# What does a plastocyanin-like domain ask of a nanobody?

The target is a plastocyanin-like domain-containing protein, the binder is a nanobody, and residues are numbered sequentially along each chain.

Target sequence: MSMRAFSPSNSTKNIVVSAASQRVNVVNRNSPVTVRIVNNGIATVWLNFGDATVTASLSTSLPIGPGVHEVLTLSPGQDGNLYIAAIAAAATGTIYFTPGEGL

Starting nanobody: QVQLQESGGGLVQAGGSLRLSCAGSGRTFDNFADAWFRQAPGKEREFVSSIFLRSGTTVYRDSVKGRFTIARDNAANAVYLQMNSLKPEDTAVYYCAAFDFSRVAKYWGQGTQVTVSS

Backbone model:
């Protein structure tokens, strides 16, 4: 069976975004993982990706605009964990991360 | 292995236009985003614009929205920033950055000076 569309494989994780960098463990896998990212808030959210120490910064991280969806392939760290960190200029809504396959 | 080279900066009068270019090697258009950041003397580096290369999604700093346009040229392996209606507060060193999401890696160019006079 050949599938091209995004297919979720694990629970959706989220961050309630604020002016302080926060992070969440999105998935533990020994191989690259596709993650669907959805900013359901009204303000821009800046993201960074990495291990359990990752932080996000308005001066170095990449923004996801309000209502924007992105699907990215990310590599977990050496222990298999993938963390995503998020920050905004002020408290805003929630950004969601769904591990999966596809695209 | 990703190497970035900015060009197109210079001196321009307020209201004028410049086009910055960022030529890269070692990057692909799968799981990359390119961005422009800028830094004025005595200030922190700030985000200007970004483009996700596969999806084409763009983001702009509010103060440049409607005046600046980010675009890519896949054949030239380059990203551009068209800057119109320039203001003295746009004066800064502009840095190209490339983000490789699959390797969780970030690359920076050396910067190009943009100076906008009254």
């Amino acid at each position: 069976m050949s599938m091209r569309a995004f297919s979720p494989s694990n629970s959706t994780k989220n961050i309630v975004v604020s002016a302080a960098s926060q992070r969440v463990n999105v998935v533990n896998r020994n191989s690259p993982v596709t993650v669907r990212i959805v900013n359901n808030g009204i303000a821009t959210v800046w993201l960074n990706f990495g291990d359990a120490t990752v932080t996000a910064s308005l001066s170095t991280s990449l923004p996801i605009g309000p209502g924007v969806h992105e699907v990215l392939t990310l590599s977990p760290g050496q222990d298999g964990n993938l963390y995503i960190a998020a920050i905004a200029a002020a408290a805003t809504g929630t950004i969601y991360f769904t591990p999966g396959e596809g695209l | 292995q990703v190497q970035l080279q900015e060009s197109g900066g210079g001196l321009v009068q307020a209201g004028g236009s410049l086009r910055l270019s960022c030529a890269g090697s070692g990057r692909t258009f799968d799981n990359f985003a390119d961005a422009w950041f800028r830094q004025a003397p005595g200030k922190e580096r700030e985000f200007v614009s970004s483009i996700f290369l596969r999806s084409g999604t763009t983001v702009y700093r509010d103060s440049v929205k409607g005046r600046f346009t980010i675009a890519r040229d896949n054949a030239a392996n380059a990203v551009y920033l068209q800057m119109n209606s320039l203001k003295p507060e746009d004066t800064a060193v502009y840095y190209c950055a490339a983000f490789d999401f699959s390797r969780v890696a970030k690359y920076w160019g050396q910067g190009t000076q943009v100076t906008v006079s009254s």

Structures and binding verdicts alike are computed: the verdicts derive from scores of predicted interfaces, not from measurements.

## 1. Positions 55 and 99

Q: In the starting nanobody, S55 in CDR2 hydrogen-bonds to the target's E70, and F99 in CDR3 rests against the target's L62. Does the candidate with S to K at position 55 and F to L at position 99 hold on to the target more tightly?

A: Seemingly not; its predicted grip loosens greatly. The model finds no placement it can trust, so the new contacts cannot be read. Leucine is apolar but lacks phenylalanine's aromatic ring, which may matter beside L62. The lysine arrives at the same time, so neither replacement can be blamed alone. The starting design remains the incumbent.

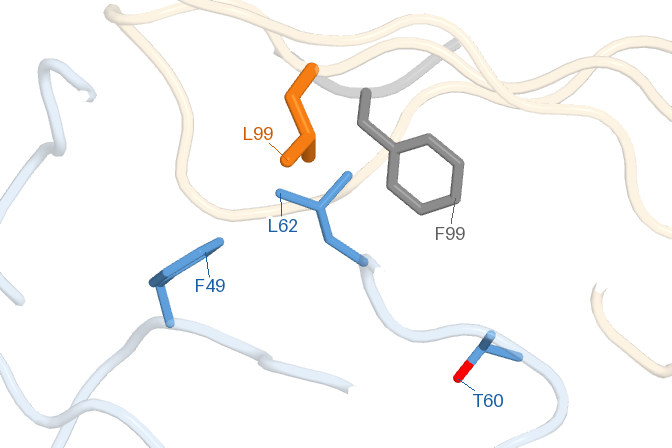
F to L at position 99 beside the target's F49, T60 and L62, with the old side chain gray, the new one orange and the target's residues blue. Each close-up shows one of several predicted models, with close polar atoms joined by dashes; the text counts only contacts that most of the models share.

## 2. Positions 55 and 106

Q: S55 still hydrogen-bonds to the target's E70, while K106 in CDR3 hydrogen-bonds to the backbone of the target's T60. Is the candidate with S to R at position 55 and K to Q at position 106 worse at binding than the incumbent?

A: No, it is predicted to be better. R55 forms a salt bridge with E70, touches H69 and hydrogen-bonds to H69's backbone. Q106 hydrogen-bonds to the target's N48. Elsewhere, the binder's A33 meets L62, R54 reaches T73 and V104 touches S75. A positive charge opposite the acidic E70 is a plausible help, though the two replacements are not separated. Both carry forward in the new incumbent.

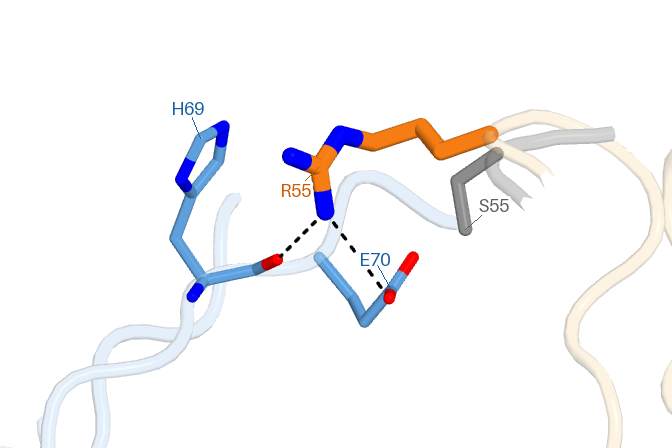
S to R at position 55, shown with the target's H69 and E70.

## 3. Positions 55 and 100

Q: R55 now holds the target's E70 by a salt bridge and also contacts H69. D100 in CDR3 has no steady contact with the target. What does combining R to S at position 55 with D to E at position 100 do to binding?

A: It is predicted to weaken it. S55 keeps a hydrogen bond to E70 but loses the salt bridge and the H69 contacts, and E100 touches nothing steadily. The binder's N31 also lets go of T73, and F101 loses F49, while F32 gains F49, L62 and L72. Serine's lack of charge probably contributes, but the paired replacement leaves room for doubt. The incumbent keeps R55 and D100.

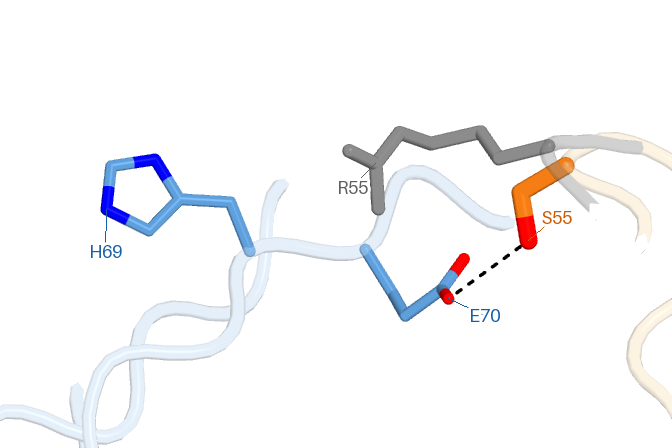
R to S at position 55, with the target's H69 and E70 drawn.

## 4. Positions 52 and 102

Q: F52 in CDR2 lies against the target's L62, I64, E70 and L72. S102 in CDR3 uses its backbone to hydrogen-bond to S75. How would F to N at position 52 together with S to R at position 102 change the interaction with the target?

A: They would weaken it severely, by prediction. The modelled pose is too uncertain to say what either new residue touches. Asparagine is smaller and polar, so it is likely a poor substitute for phenylalanine among L62, I64 and L72. How much the arginine adds to the harm is unknown. The incumbent is unchanged.

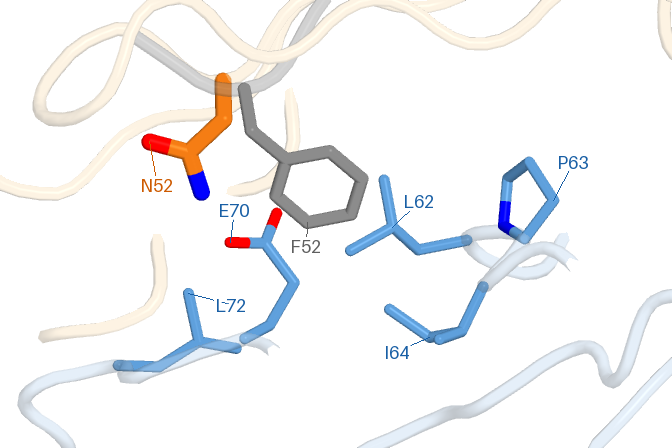
F to N at position 52 among the target's L62, P63, I64, E70 and L72.

## 5. Position 55

Q: R55 is back in place, with its salt bridge to the target's E70 and its contacts with H69. Does the candidate with R to N at position 55 hold on to the target more tightly?

A: Seemingly not; its predicted grip loosens. N55 hydrogen-bonds to E70 but makes no steady contact with H69, and the neighboring R54 loses its hydrogen bond to T73. This replacement stands alone, so the drop belongs to it. Asparagine is polar but uncharged, so it cannot replace the salt bridge, a likely part of the cost. R55 stays in the incumbent.

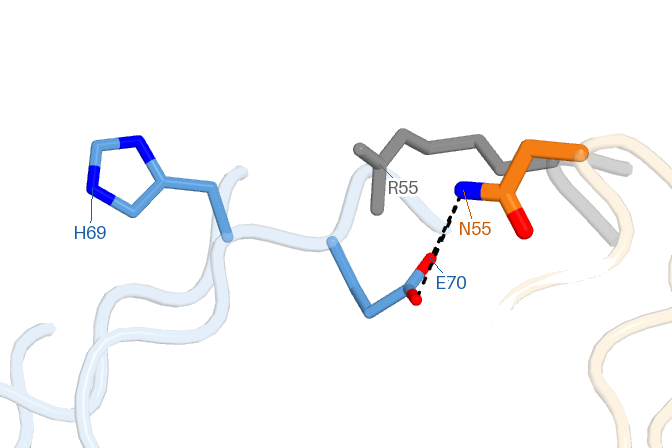
R to N at position 55, facing the target's H69 and E70.

## 6. Position 54

Q: R54 in CDR2 hydrogen-bonds to the backbone of the target's V71 and to T73. Is the candidate with R to S at position 54 worse at binding than the incumbent?

A: Yes, it is predicted to be far worse. S54 hydrogen-bonds to E70 instead, and the adjacent R55 loses its salt bridge with that same residue. F99 gains a contact with T60. One reading is that the small, uncharged serine disturbs the charge pairing next door without offering an equal replacement. The incumbent keeps R54.

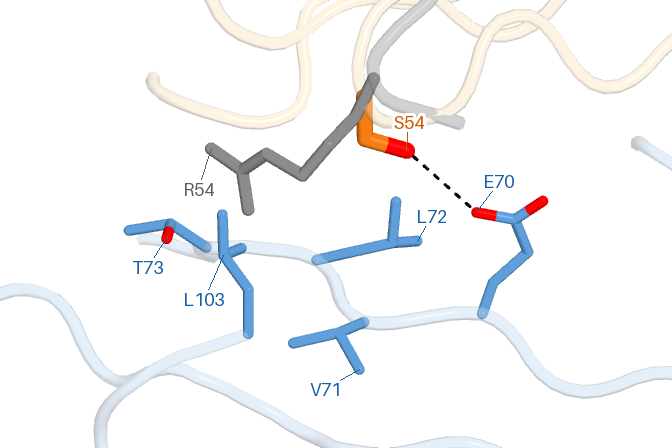
R to S at position 54, with the target's E70, V71, L72, T73 and L103 drawn.

## 7. Position 57

Q: T57 in CDR2 makes one hydrogen bond, to the target's E70. What does T to Y at position 57 do to binding?

A: It strengthens it, according to the prediction. Y57 rests against the target's I64 and V68 and hydrogen-bonds to the backbone of G65. Tyrosine combines a large aromatic ring with a polar hydroxyl, which suits a spot offering both apolar side chains and a polar backbone. It is the only replacement here, so the gain is its own. Y57 joins R55 and Q106 in the new incumbent.

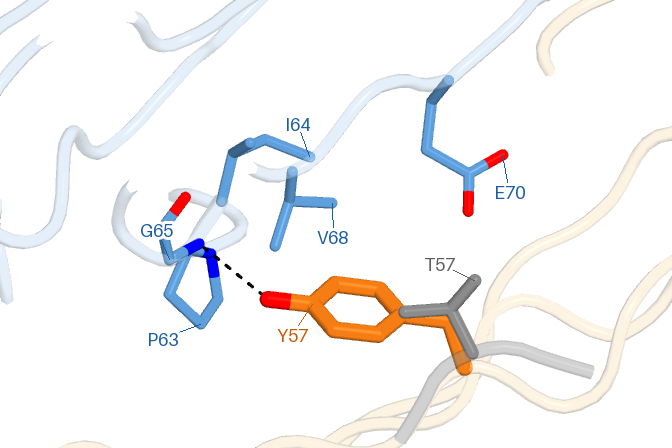
T to Y at position 57 near the target's P63, I64, G65, V68 and E70.

## 8. Positions 59 and 101

Q: V59 in CDR2 sits against the target's P63, and F101 in CDR3 touches F49, L62, L72 and L74. How would V to D at position 59 with F to V at position 101 change the interaction with the target?

A: They would weaken it greatly, by prediction. D59 turns to the target's T44, making hydrogen bonds and direct contact there, while V101 meets only E70. N31 loses T73, and S102 loses its backbone bond to S75. Valine is much smaller than phenylalanine and probably cannot cover the same apolar residues, but the charged aspartate may share the blame. The incumbent keeps V59 and F101.

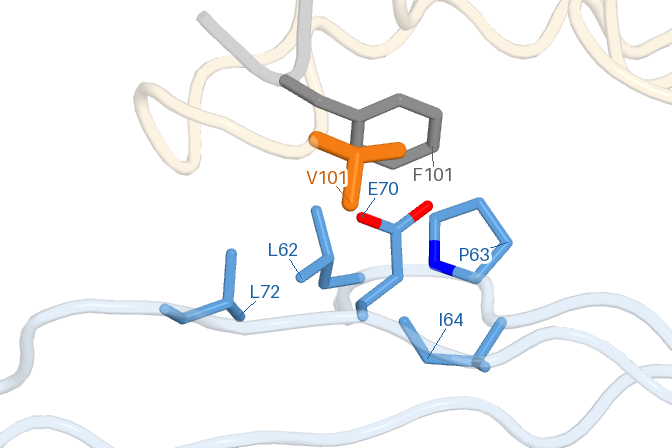
F to V at position 101 with the target's L62, P63, I64, E70 and L72, the old binder laid onto the new pose.

## 9. Positions 31 and 106

Q: N31 in CDR1 touches the target's T73 and hydrogen-bonds to its backbone. Q106 hydrogen-bonds to N48 and to the backbone of T60. Does the candidate with N to H at position 31 and Q to L at position 106 hold on to the target more tightly?

A: Seemingly not; its predicted grip loosens greatly. H31 finds no steady partner, and L106 touches only T60. F52 loses E70 and F101 loses F49 and L62, while F32 gains F49, L72 and L74. Leucine's side chain cannot hydrogen-bond, which likely costs something at position 106, but the pair cannot be untangled. N31 and Q106 remain.

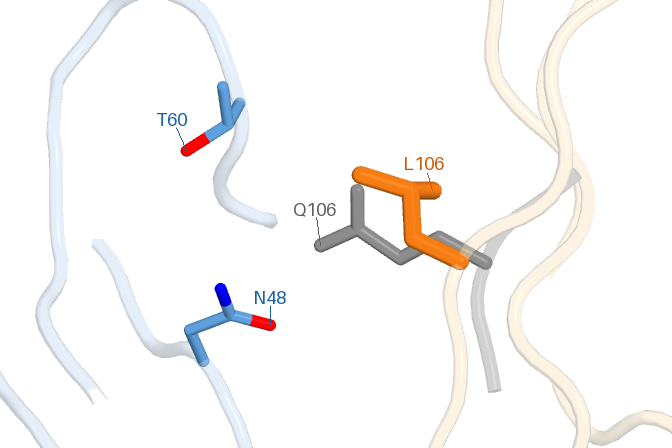
Q to L at position 106, shown with the target's N48 and T60.

## 10. Positions 101 and 104

Q: F101 covers the target's F49, L62, L72 and L74, and V104, also in CDR3, touches F49, L74 and S75. Is the candidate with F to Y at position 101 and V to T at position 104 worse at binding than the incumbent?

A: Yes, it is predicted to be far worse. No dependable pose emerges, so any new contacts stay unknown. Both replacements add a hydroxyl where most of the neighbors are apolar, a plausible mismatch, but their separate effects are hidden. The incumbent holds.

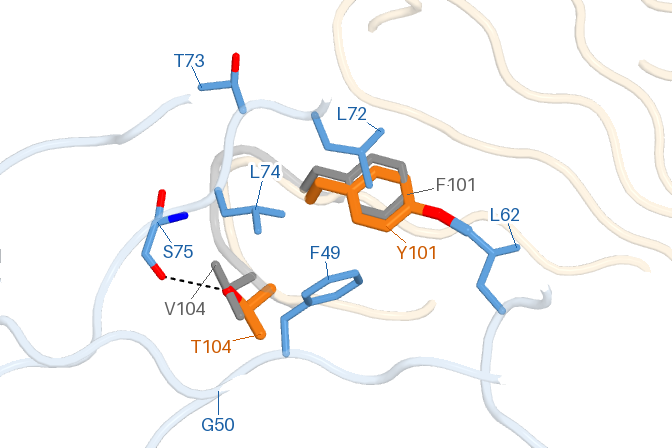
F to Y at position 101 and V to T at position 104 near the target's F49, G50, L62, L72, T73, L74 and S75.

## 11. Positions 54 and 59

Q: R54 hydrogen-bonds to the backbone of the target's V71, and V59 rests against P63. What does R to E at position 54 plus V to I at position 59 do to binding?

A: It is predicted to weaken it greatly. E54 makes no steady contact, whereas I59 still meets P63. F52 loses E70, and Y57 loses its bond to the backbone of G65. Swapping a positive charge for a negative one in the neighborhood of the acidic E70 is probably unfavorable, though isoleucine's share is untested. R54 and V59 stay.

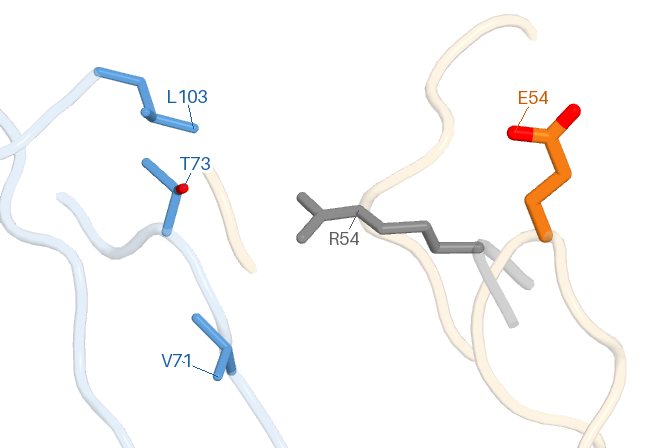
R to E at position 54, with the target's V71, T73 and L103.

## 12. Positions 29 and 102

Q: F29 in CDR1 has no steady contact with the target, and S102 hydrogen-bonds to S75 through its backbone. How would F to T at position 29 and S to L at position 102 change the interaction with the target?

A: They would strengthen it, by prediction. T29 still touches nothing steadily. L102 reaches the target's P32, and its backbone hydrogen-bonds with T73 and S75. An apolar side chain beside proline is a sensible match, and the backbone bonds do not depend on serine's hydroxyl. The contacts point toward L102, but the gain belongs to the pair until they are tested apart. T29 and L102 join the incumbent.

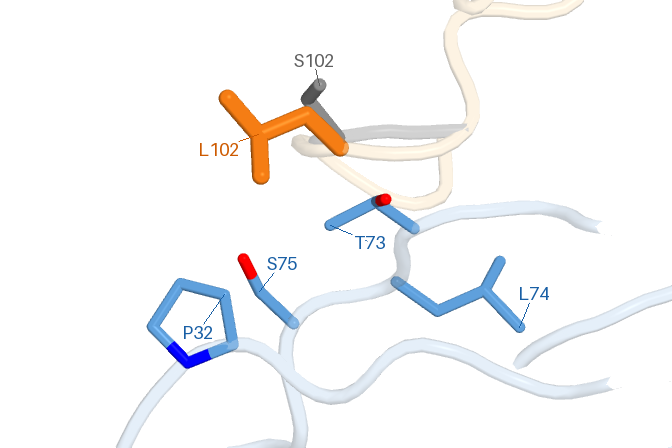
S to L at position 102 beside the target's P32, T73, L74 and S75.

## 13. Position 99

Q: F99 sits against the target's L62. Does the candidate with F to D at position 99 hold on to the target more tightly?

A: Seemingly not; its predicted grip loosens greatly. The model cannot place this candidate reliably, so D99 has no contacts worth interpreting. A small, negatively charged side chain is likely a poor partner for the apolar L62. With no other replacement present, the loss traces to this position. F99 remains.

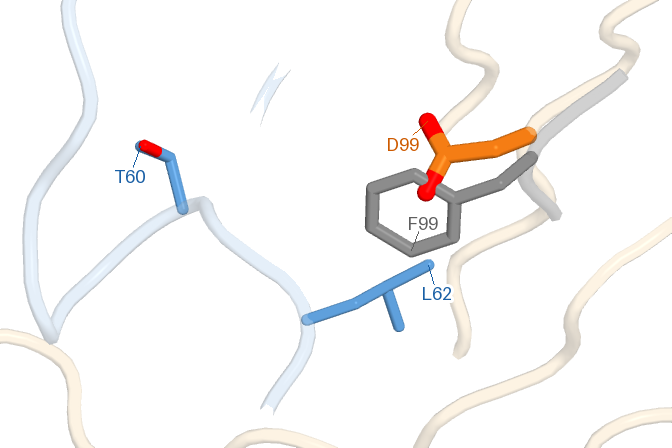
F to D at position 99 with the target's T60 and L62, the candidate laid onto the earlier design's pose.

## 14. Positions 31 and 99

Q: N31 contacts the target's T73, including a hydrogen bond to its backbone, and F99 touches L62. Is the candidate with N to F at position 31 and F to W at position 99 worse at binding than the incumbent?

A: Yes, it is predicted to be far worse. W99 keeps L62 and adds S61, but F31 has no steady contact. R54 loses V71, Y57 loses E70 and F101 loses F49. Phenylalanine cannot supply asparagine's side-chain hydrogen bond, and tryptophan's extra bulk may also disturb the fit; the pairing leaves both possible. The incumbent stands.

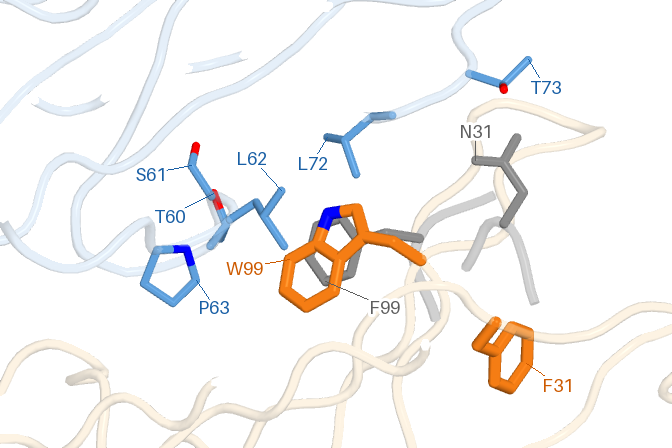
N to F at position 31 and F to W at position 99, with the target's T60, S61, L62, P63, L72 and T73.

## 15. Position 52

Q: F52 touches the target's L62, I64, E70 and L72. What does F to R at position 52 do to binding?

A: It weakens it greatly, according to the prediction. R52 gains a salt bridge with E70 and a hydrogen bond to the backbone of V71. Yet R54 loses V71, R55 loses its salt bridge and its H69 bond, and contact with L62, I64 and L72 disappears. The new arginine seems to duplicate its neighbors' work while giving up apolar contact. F52 stays.

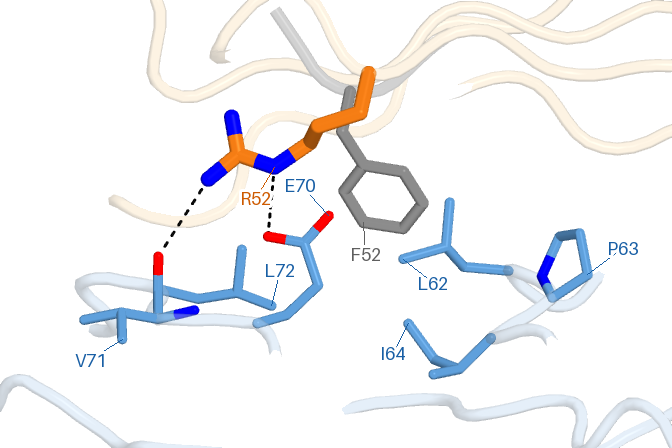
F to R at position 52 among the target's L62, P63, I64, E70, V71 and L72.

## 16. Positions 54 and 101

Q: R54 hydrogen-bonds to the backbone of the target's V71 and touches L103, while F101 covers F49, L62, L72 and L74. How would R to V at position 54 and F to Y at position 101 change the interaction with the target?

A: They would weaken it greatly, by prediction. V54 touches nothing steadily. Y101 keeps all four of the old contacts, so a contact count at that position would miss the problem. N31 loses T73 and A33 loses L62. Tyrosine's hydroxyl may sit poorly among apolar neighbors, but the loss of R54 is an equally open explanation. The incumbent is unchanged.

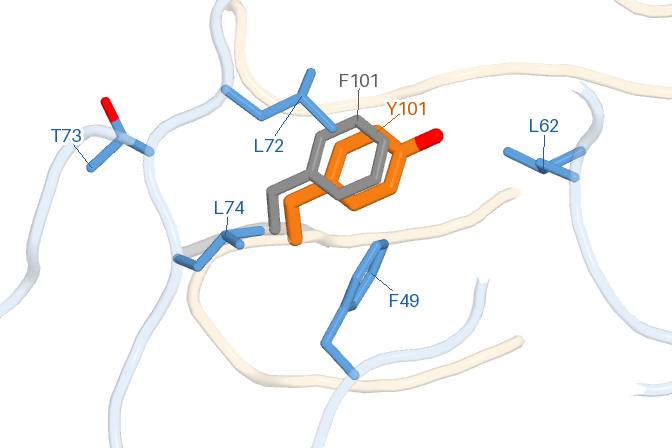
F to Y at position 101 near the target's F49, L62, L72, T73 and L74.

## 17. Positions 54 and 55

Q: R54 contacts the target's V71 and L103, and R55 forms a salt bridge with E70 and a hydrogen bond to the backbone of H69. Does the candidate with R to G at position 54 and R to S at position 55 hold on to the target more tightly?

A: Seemingly not; its predicted grip stays similar. G54 has no steady contact, and S55 keeps only a hydrogen bond to E70. The contacts do not explain why losing both arginines costs so little here. The result does warn against calling either one indispensable. With no improvement, the incumbent keeps both.

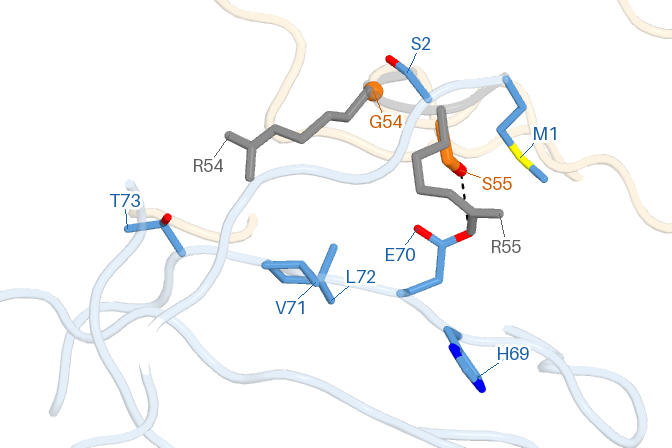
R to G at position 54 and R to S at position 55, with the target's M1, S2, H69, E70, V71, L72 and T73.

## The design that remains

The best design is the incumbent from trial 12, predicted to bind far better than the starting nanobody. It carries T29, R55, Y57, L102 and Q106.

Final nanobody: QVQLQESGGGLVQAGGSLRLSCAGSGRTTDNFADAWFRQAPGKEREFVSSIFLRRGYTVYRDSVKGRFTIARDNAANAVYLQMNSLKPEDTAVYYCAAFDFLRVAQYWGQGTQVTVSS

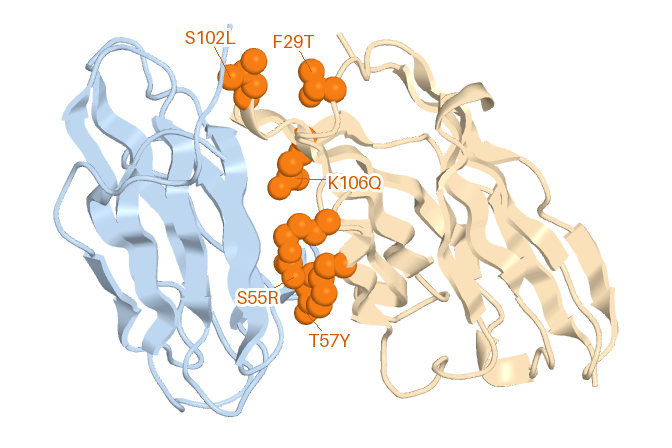
The whole final complex, with the target pale blue, the binder pale orange and the side chains that differ from the start as orange spheres.

## What this target wants from a binder

The predictions favor an aromatic, apolar core. Phenylalanine at position 52 meets L62, I64 and L72, and both polar and charged replacements fare badly there. Phenylalanine is also the best choice seen at 99 and 101. Aspartate at 99 fails by itself; the leucine, tryptophan, valine and tyrosine trials at these two positions all include a second replacement, so their lessons are less certain.

Around that core, tyrosine at 57 is the clearest single gain, pairing apolar contact with a backbone hydrogen bond. Leucine at 102 suits P32, and glutamine at 106 suits N48 and T60, though both come from paired trials. Keeping asparagine at 31 for T73 and valine at 59 for P63 is the cautious choice, since neither position is tested alone.

Near E70, arginine at 55 is favored over asparagine, and arginine at 54 over serine. Even so, glycine and serine together at 54 and 55 come out about level, so this charged pair is helpful in context rather than strictly required. What the predictions advise against is putting polar or charged side chains into the apolar core, or adding a new charge that displaces the contacts its neighbors already make.